# Side-chain chemistry at a minibinder interface with nuclear transport factor 2

A surface that mixes hydrophobic and charged groups poses a chemical problem: a binder must exclude water from the former without leaving the latter buried and unpaired. The site examined here, on nuclear transport factor 2, was such a surface, with aromatic and aliphatic side chains lying beside acidic loops.

Target sequence: MGDKPIWEQIGSSFVQHYYQLFDTDRTQLGAIYIDASCLTWEGQQFQGKAAIVEKLSSLPFQKIQHSITAQDHQPTPDSCILSMVVGQLKADEDPIMGFHQMFLLKNINDAWVCTNDMFRLALHNFG

Starting minibinder, 83 residues: SPEGLTPEHRRRIALIAARHYGGTPAGAPDEPENQIIKIELSILLKGTEEARRRVRAYIKVAARRDKPQYREILDLVDDMDRQ

The two are predicted to dock like this:
């Protein structure tokens, strides 16, 4: 009986945990980043755990809920996991918006952490 | 016909556009971010109420503060949402 590849299991588990934590208390996301981590949020770059958490904590909404539409996971040649997420989110009572997000996951001290994170809204439908 | 903005909000949109985007030479390559913001400003100015609501939601979640024009646009949207 074939199970899903390990990188799919690890990637999907990370993504599920990430959005659960983001949606419940994103001020605690520091545990998934390291000082070498980089976030690009809608084209803005943030370097390091502290800057990343500060940006996410300062986002001007009180409530948010993510819904994953699709996700893909790949092992890298250097034993990281590349994870891509396509989904929807709802911030406060605003209209639902699509998003894309990519994570690069690295195992450090028997824990999978995110070293690279790129987020974009999928709202550039111009007609 | 589309519903109008308040005169103050309409003026602020025009000022942001003129200050930050009105001097770009015709035919010069525009950065992708500038193209997106010009579209957002156009929707805020001329769009339907539903389209404006979606663009305001986008601007809030993107929360761009890395350049003066982005901060001005975010401040404008925050003010519009309090209306």
């Amino acid at each position: 009986m074939g199970d899903k590849p390990i990188w799919e299991q690890i990637g999907s588990s990370f993504v599920q945990h990430y959005y659960q934590l983001f949606d419940t208390d994103r001020t605690q996301l520091g545990a998934i980043y390291i000082d070498a981590s980089c976030l690009t949020w809608e084209g803005q770059q943030f370097q390091g755990k502290a800057a990343i958490v500060e940006k996410l904590s300062s986002l001007p909404f009180q409530k948010i809920q993510h819904s994953i539409t699709a996700q893909d996971h790949q092992p890298t040649p250097d034993s990281c996991i590349l994870s891509m997420v396509v989904g929807q989110l709802k911030a406060d009572e605003d209209p639902i918006m699509g998003f894309h997000q990519m994570f690069l996951l690295k195992n450090i001290n028997d824990a999978w952490v995110c070293t690279n994170d790129m987020f974009r809204l999928a709202l550039h439908n111009f007609g | 016909s589309p519903e109008g903005l308040t005169p103050e909000h309409r003026r602020r949109i025009a000022l942001i556009a003129a200050r930050h985007y009105g001097g770009t030479p015709a035919g010069a390559p525009d950065e992708p971010e500038n193209q997106i913001i010009k579209i957002e400003l156009s929707i805020l100015l001329k769009g339907t109420e539903e389209a404006r609501r979606r663009v305001r939601a986008y601007i809030k979640v993107a929360a761009r503060r890395d350049k003066p024009q982005y901060r001005e646009i975010l401040d404008l949207v925050d003010d519009m949402d309090r209306q």

All structures and binding outcomes were predictions, with no affinity measurements behind them. The starting design met the target through helix 3 and the following loop. Each variant introduced changes into the binder and was compared with the best design so far, from which it was made.

## 1. R53→L/K60→E

Computed binding fell sharply with R53→L/K60→E. In helix 3, R53 had rested against target P95, while K60 had touched target P60 and formed a salt bridge with target D94. The variant could not be placed reliably. Repulsion between the new glutamate and the acidic loop was a plausible cause, although the changes were not separated.

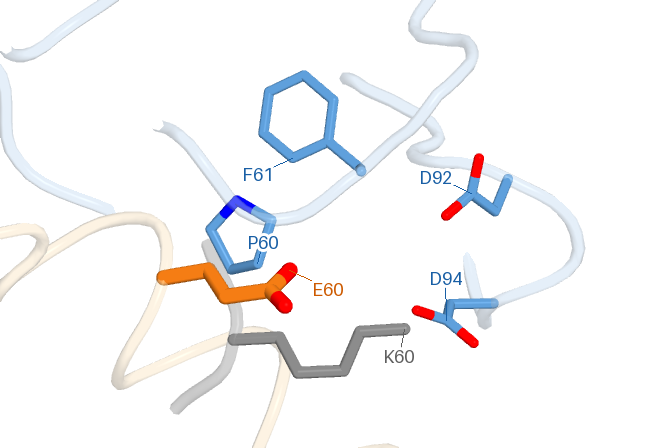
K60→E laid onto the earlier pose near target P60, D92 and D94, with the old side chain gray, the new one orange and target residues blue. Only one of the repeated predictions is pictured each time, with dashes for its possible hydrogen bonds; some don't hold up in repeat predictions, and the text doesn't count them.

## 2. R53→M/A57→E

The predicted effect of R53→M/A57→E was strongly negative. Binder A57, in helix 3, had lain against target D94 and M97, and R53 against target P95; afterwards, no dependable pose emerged. Glutamate may have been too large and too acidic for the alanine's place, but removing the arginine could also have contributed.

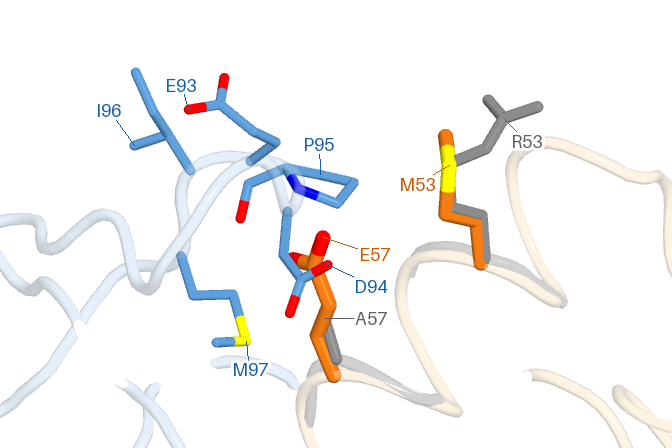
R53→M/A57→E superimposed on the earlier pose, with target D94, P95 and M97.

## 3. A26→P

A26→P left computed binding about the same and was not retained. Neither residue at this loop position made a lasting contact with the target. Elsewhere, binder R53 lost its packing against target P95 at no evident cost.

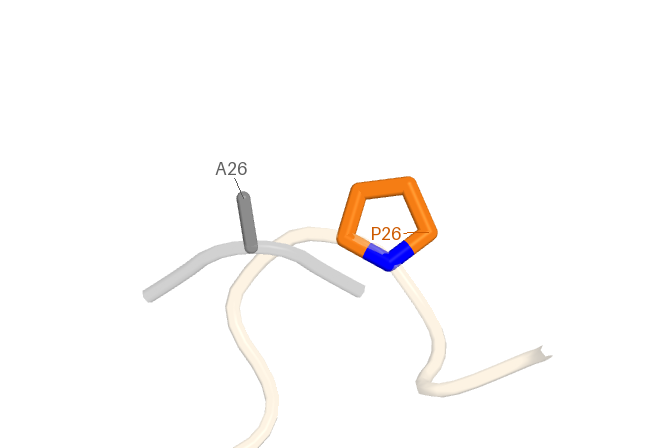
A26→P, with the old binder laid onto the new pose and no target residue near enough to draw.

## 4. A62→F

With A62→F, computed binding went down. At the end of helix 3, alanine had touched target E42 and made backbone hydrogen bonds to target W41 and Q44. Phenylalanine only grazed E42, and the pose shifted, breaking the backbone bonds from binder V61 to target W41 and from binder A63 to target K55. The rigid ring probably did not fit the original arrangement.

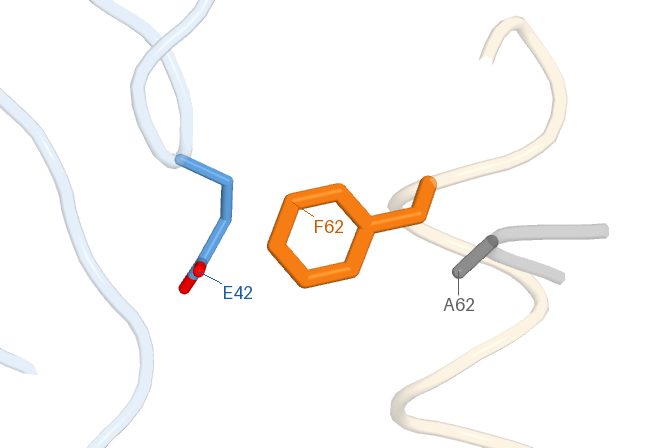
A62→F beside target E42, with the old binder laid onto the new pose.

## 5. K60→Q

K60→Q had a large negative predicted effect. Lysine's packing on target P60 and salt bridge to target D94 gave way to a complex of uncertain geometry. Because glutamine is neutral, this suggested that losing the lysine was damaging even without the charge reversal of variant 1.

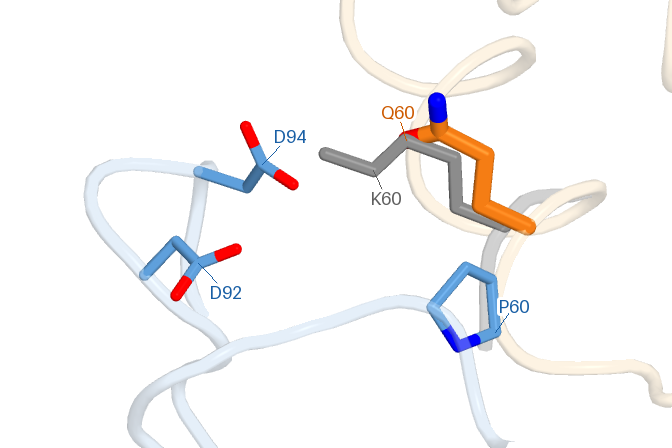
K60→Q placed on the earlier pose, with target P60, D92 and D94.

## 6. R64→N

Computed binding went up with R64→N, which was carried forward. In the loop after helix 3, arginine had hydrogen-bonded to the backbone of target E42 and packed against E42 and Q44; asparagine merely brushed them. Neighbouring binder residues also released target Q44, while binder I39 reached target H124 and binder S42 hydrogen-bonded to target N125. Loosening the loop may have allowed helix 2 to engage.

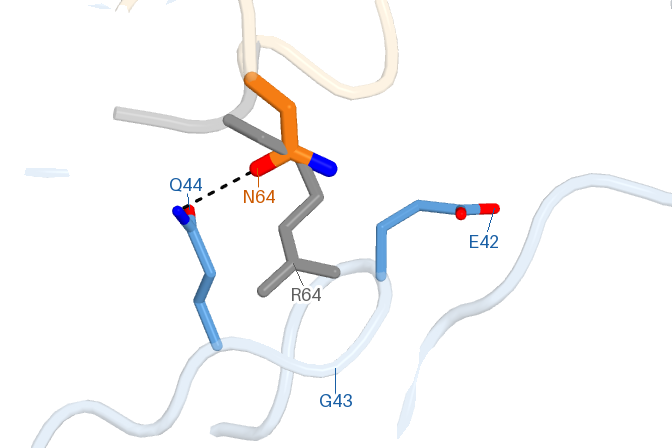
R64→N beside target E42, G43 and Q44.

## 7. A62→K/A63→S

A62→K/A63→S sent computed binding far down. Binder A62 had packed against target E42, and A63, in the adjoining loop, had lightly touched target K55, L59 and P60. Although lysine could in principle pair with E42, the variant had no trustworthy pose, and neither change could be singled out.

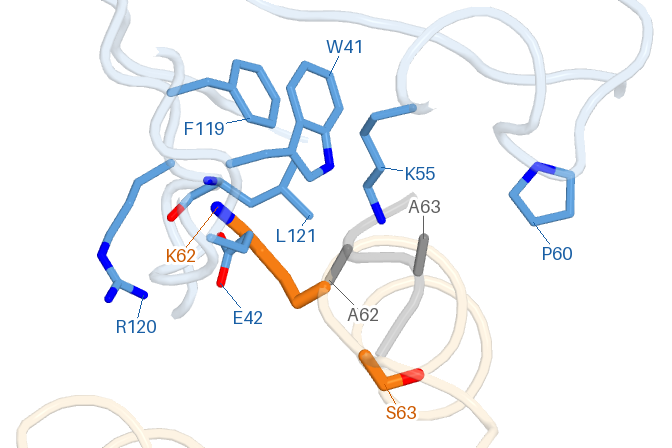
A62→K/A63→S on the earlier pose, near target W41, E42, K55 and P60.

## 8. A62→R/K67→S

The predicted effect of A62→R/K67→S was roughly neutral, and the pair was not kept. Arginine preserved the packing against target E42 and added a salt bridge to it, while loop position 67 stayed out of steady contact. Binder Y58 lost its hold on E42 but met target M97, and binder I36 and E40 reached target L123. These gains and losses may have cancelled.

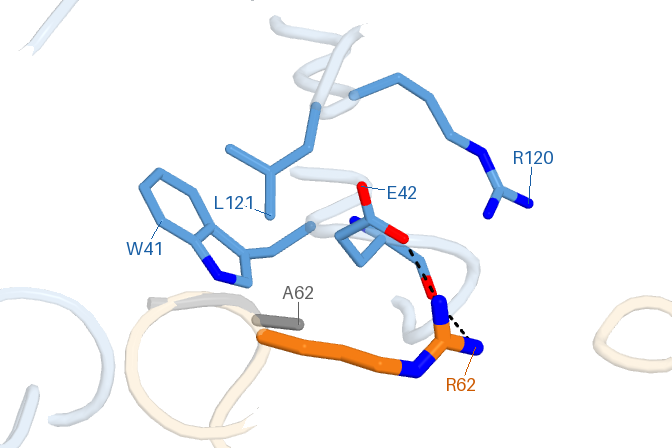
A62→R among target W41, E42, R120 and L121.

## 9. A26→P/D30→L

A26→P/D30→L had a positive predicted effect and became the best design so far. Neither loop position touched the target steadily, before or after. Elsewhere, binder I36 met target L123, R54 met target M97, and R53 bonded to the backbone of target E93, while some contacts with target H124 and N125 lapsed. The neutrality of A26→P in variant 3 pointed to D30→L or the combination, but direct contacts offered no explanation.

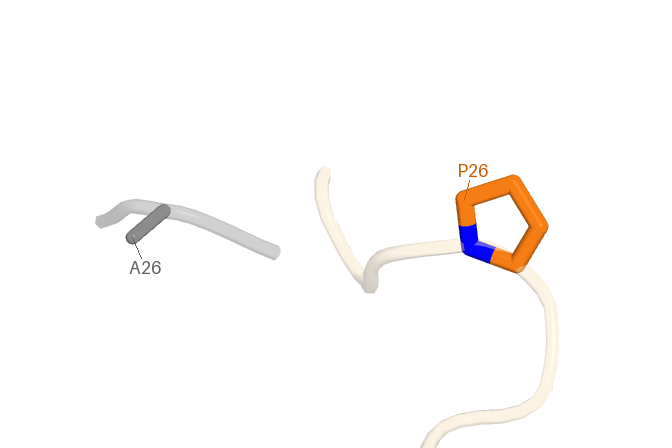
A26→P, with the old binder superimposed on the new pose and no target residue within drawing distance.

## 10. Y58→H

Computed binding dropped steeply on introducing Y58→H. This helix 3 tyrosine had hydrogen-bonded to target E42 and lain against target L121 and L123. Histidine held no stable contact, and the binder shifted, losing the contacts gained in variant 9. Its smaller, more polar ring was probably a poor partner for the leucines.

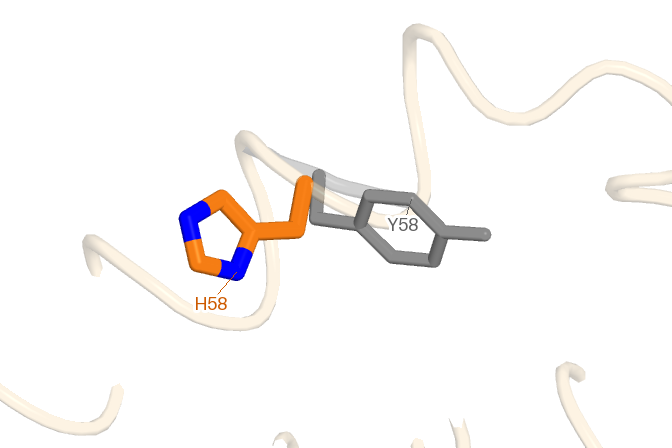
Y58→H, with the old binder laid onto the new pose and no target residue close enough to show.

## 11. A63→G

A63→G made little difference to computed binding, so alanine stayed. Glycine replaced glancing contacts with target K55, L59 and P60 by a backbone hydrogen bond to K55, and packing elsewhere was redistributed. The methyl group thus appeared dispensable, and the added bond brought no net predicted benefit.

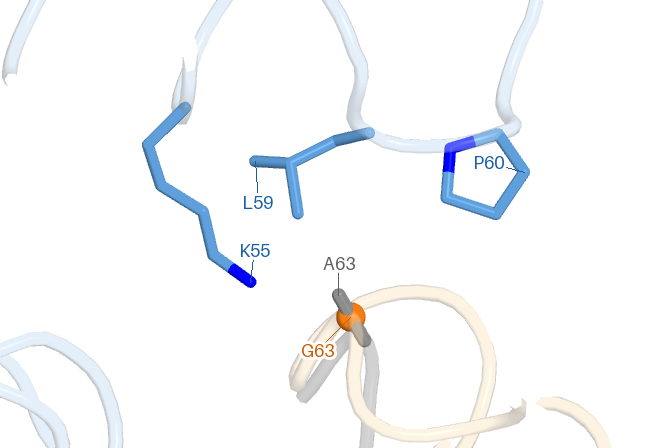
A63→G beside target K55, L59 and P60.

## 12. Y58→F

With Y58→F, computed binding was essentially unchanged, and tyrosine was kept. Phenylalanine packed against target E42 and L121 without the hydrogen bond to E42 or the contact with target L123. Read alongside the histidine variant, this implied that a large hydrophobic ring mattered more than the hydroxyl group.

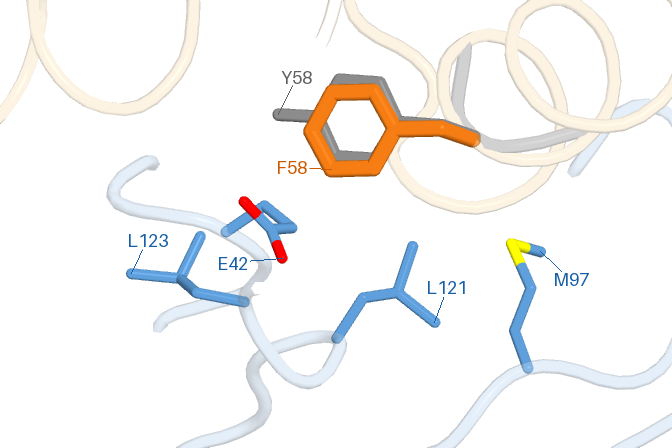
Y58→F among target E42, M97, L121 and L123.

## 13. E33→Q/V61→L

The predicted effect of E33→Q/V61→L was negative. Position 33, in helix 2, had no persistent target contact in either form. Binder V61, in helix 3, had nestled among target F61, L89, M97, F119 and L121. Leucine retained the backbone bond to target W41 but lost M97 and F119, suggesting a poorer shape match, although its effect was not isolated.

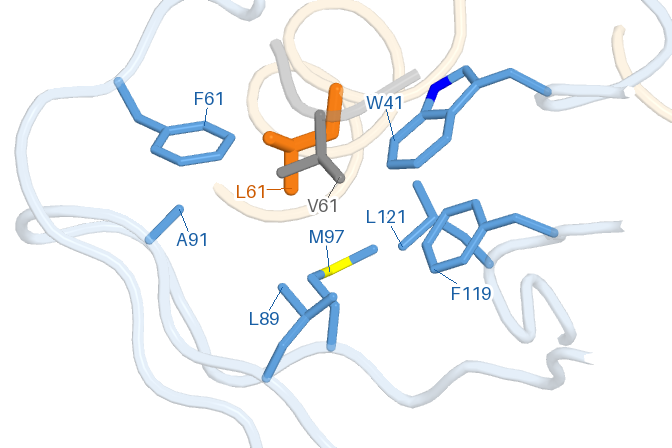
V61→L surrounded by target W41, F61, L89, M97, F119 and L121.

## 14. I36→L/R53→N

I36→L/R53→N lowered computed binding. In helix 2, isoleucine had packed against target L123, whereas leucine only skimmed target R120 and L123. Asparagine at 53 still lay against target P95 but lacked arginine's hydrogen bond to the backbone of target E93. Either loss could have outweighed the new contacts elsewhere along helix 2.

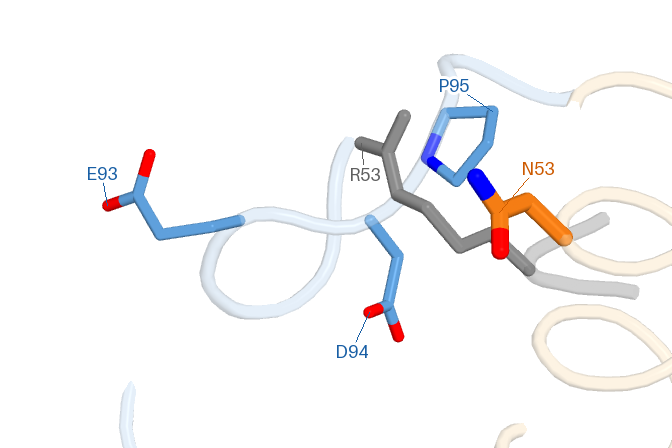
R53→N beside target E93, D94 and P95.

## 15. I36→V/R53→G

For I36→V/R53→G, the predicted effect was severely negative. Valine maintained the contact with target L123, but glycine lost the bond to target E93 and scarcely reached target P95. Binder V61 also parted from target F119. The missing side chain and glycine's low helix propensity made position 53 the likelier cause, though both changes came together.

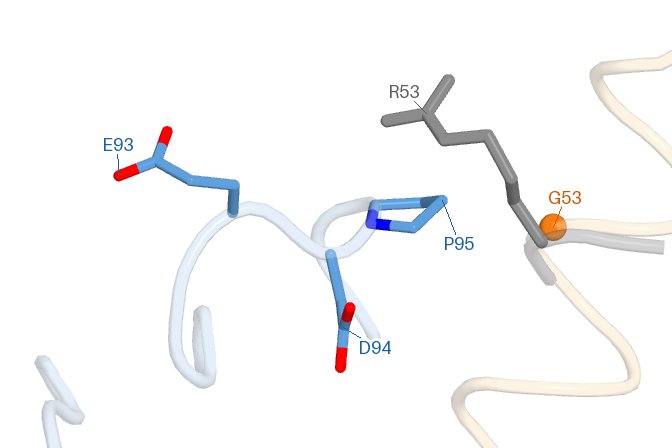
R53→G near target E93, D94 and P95.

## 16. V61→Q

A large fall in computed binding followed V61→Q. Valine had occupied the hydrophobic cluster around target F61, M97 and F119, whereas the glutamine variant could not be positioned with confidence. Burying an amide among nonpolar groups sacrifices its hydrogen bonds to water, which plausibly accounted for the result.

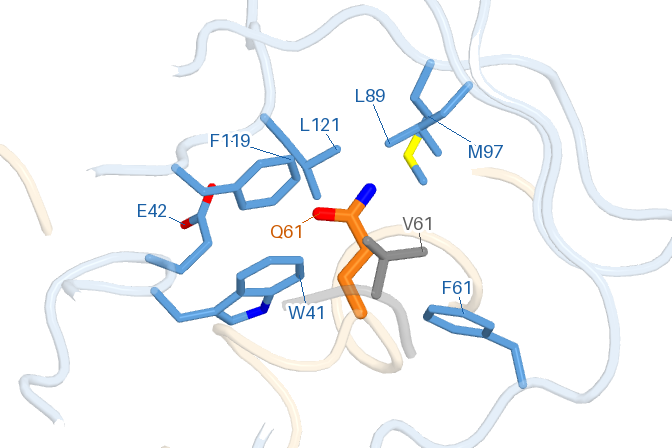
V61→Q on the earlier pose, among target W41, F61, L89, M97, F119 and L121.

## 17. E40→L/K67→Q

Computed binding rose with E40→L/K67→Q, and both changes were kept. In helix 2, glutamate had hardly touched target L123, whereas leucine packed against it. Glutamine at loop position 67 grazed target Q44, where lysine had made no regular contact. Binder I39 also regained target H124, and R54 exchanged target M97 for P95. The leucine pairing offered the simplest explanation, although it was not tested alone.

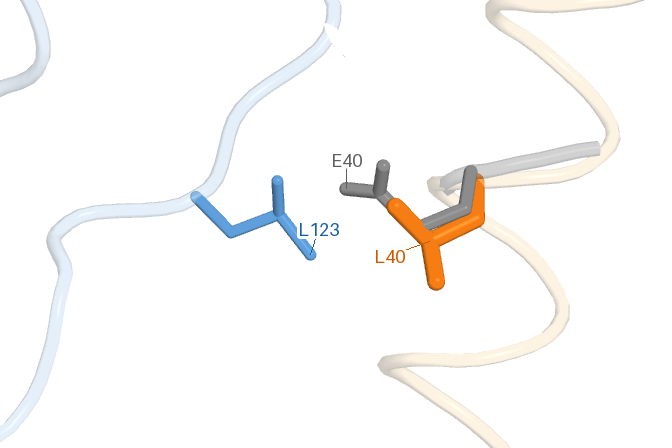
E40→L beside target L123.

## The resulting design and the preferences of the site

Variant 17 was the best design overall. It carried A26→P/D30→L/E40→L/R64→N/K67→Q, its modelled interface was confident, and its computed binding was far above that of the start.

Final sequence: SPEGLTPEHRRRIALIAARHYGGTPPGAPLEPENQIIKILLSILLKGTEEARRRVRAYIKVAANRDQPQYREILDLVDDMDRQ

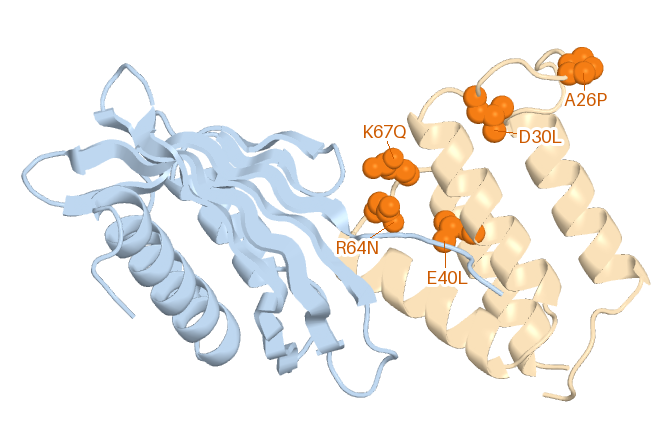
The whole final complex, with the target pale blue, the binder pale orange and side chains differing from the start as orange spheres.

The predictions favored an interface centred on binder helix 3. They preferred a compact, nonpolar valine at 61 within the target's hydrophobic cluster, tyrosine or phenylalanine at 58 against target L121, and a positively charged lysine at 60, which finally paired with target D92 and D94. A small alanine at 57 and a long arginine at 53, reaching target E93 and P95, also appeared preferable, although that evidence came from paired changes.

Binder helix 2 supplied a second surface in the favored model. Aliphatic side chains at 36, 39 and 40 covered target L123, while polar S42 and K46 hydrogen-bonded to target N125. In the loop after helix 3, asparagine at 64 was preferred to arginine despite touching the target less.

The predictions argued against glutamine or glutamate at binder position 60, a polar side chain at 61, histidine at 58 and phenylalanine at 62. More tentatively, they disfavored leucine at 61, an acid at 57 and shorter replacements for the arginine at 53.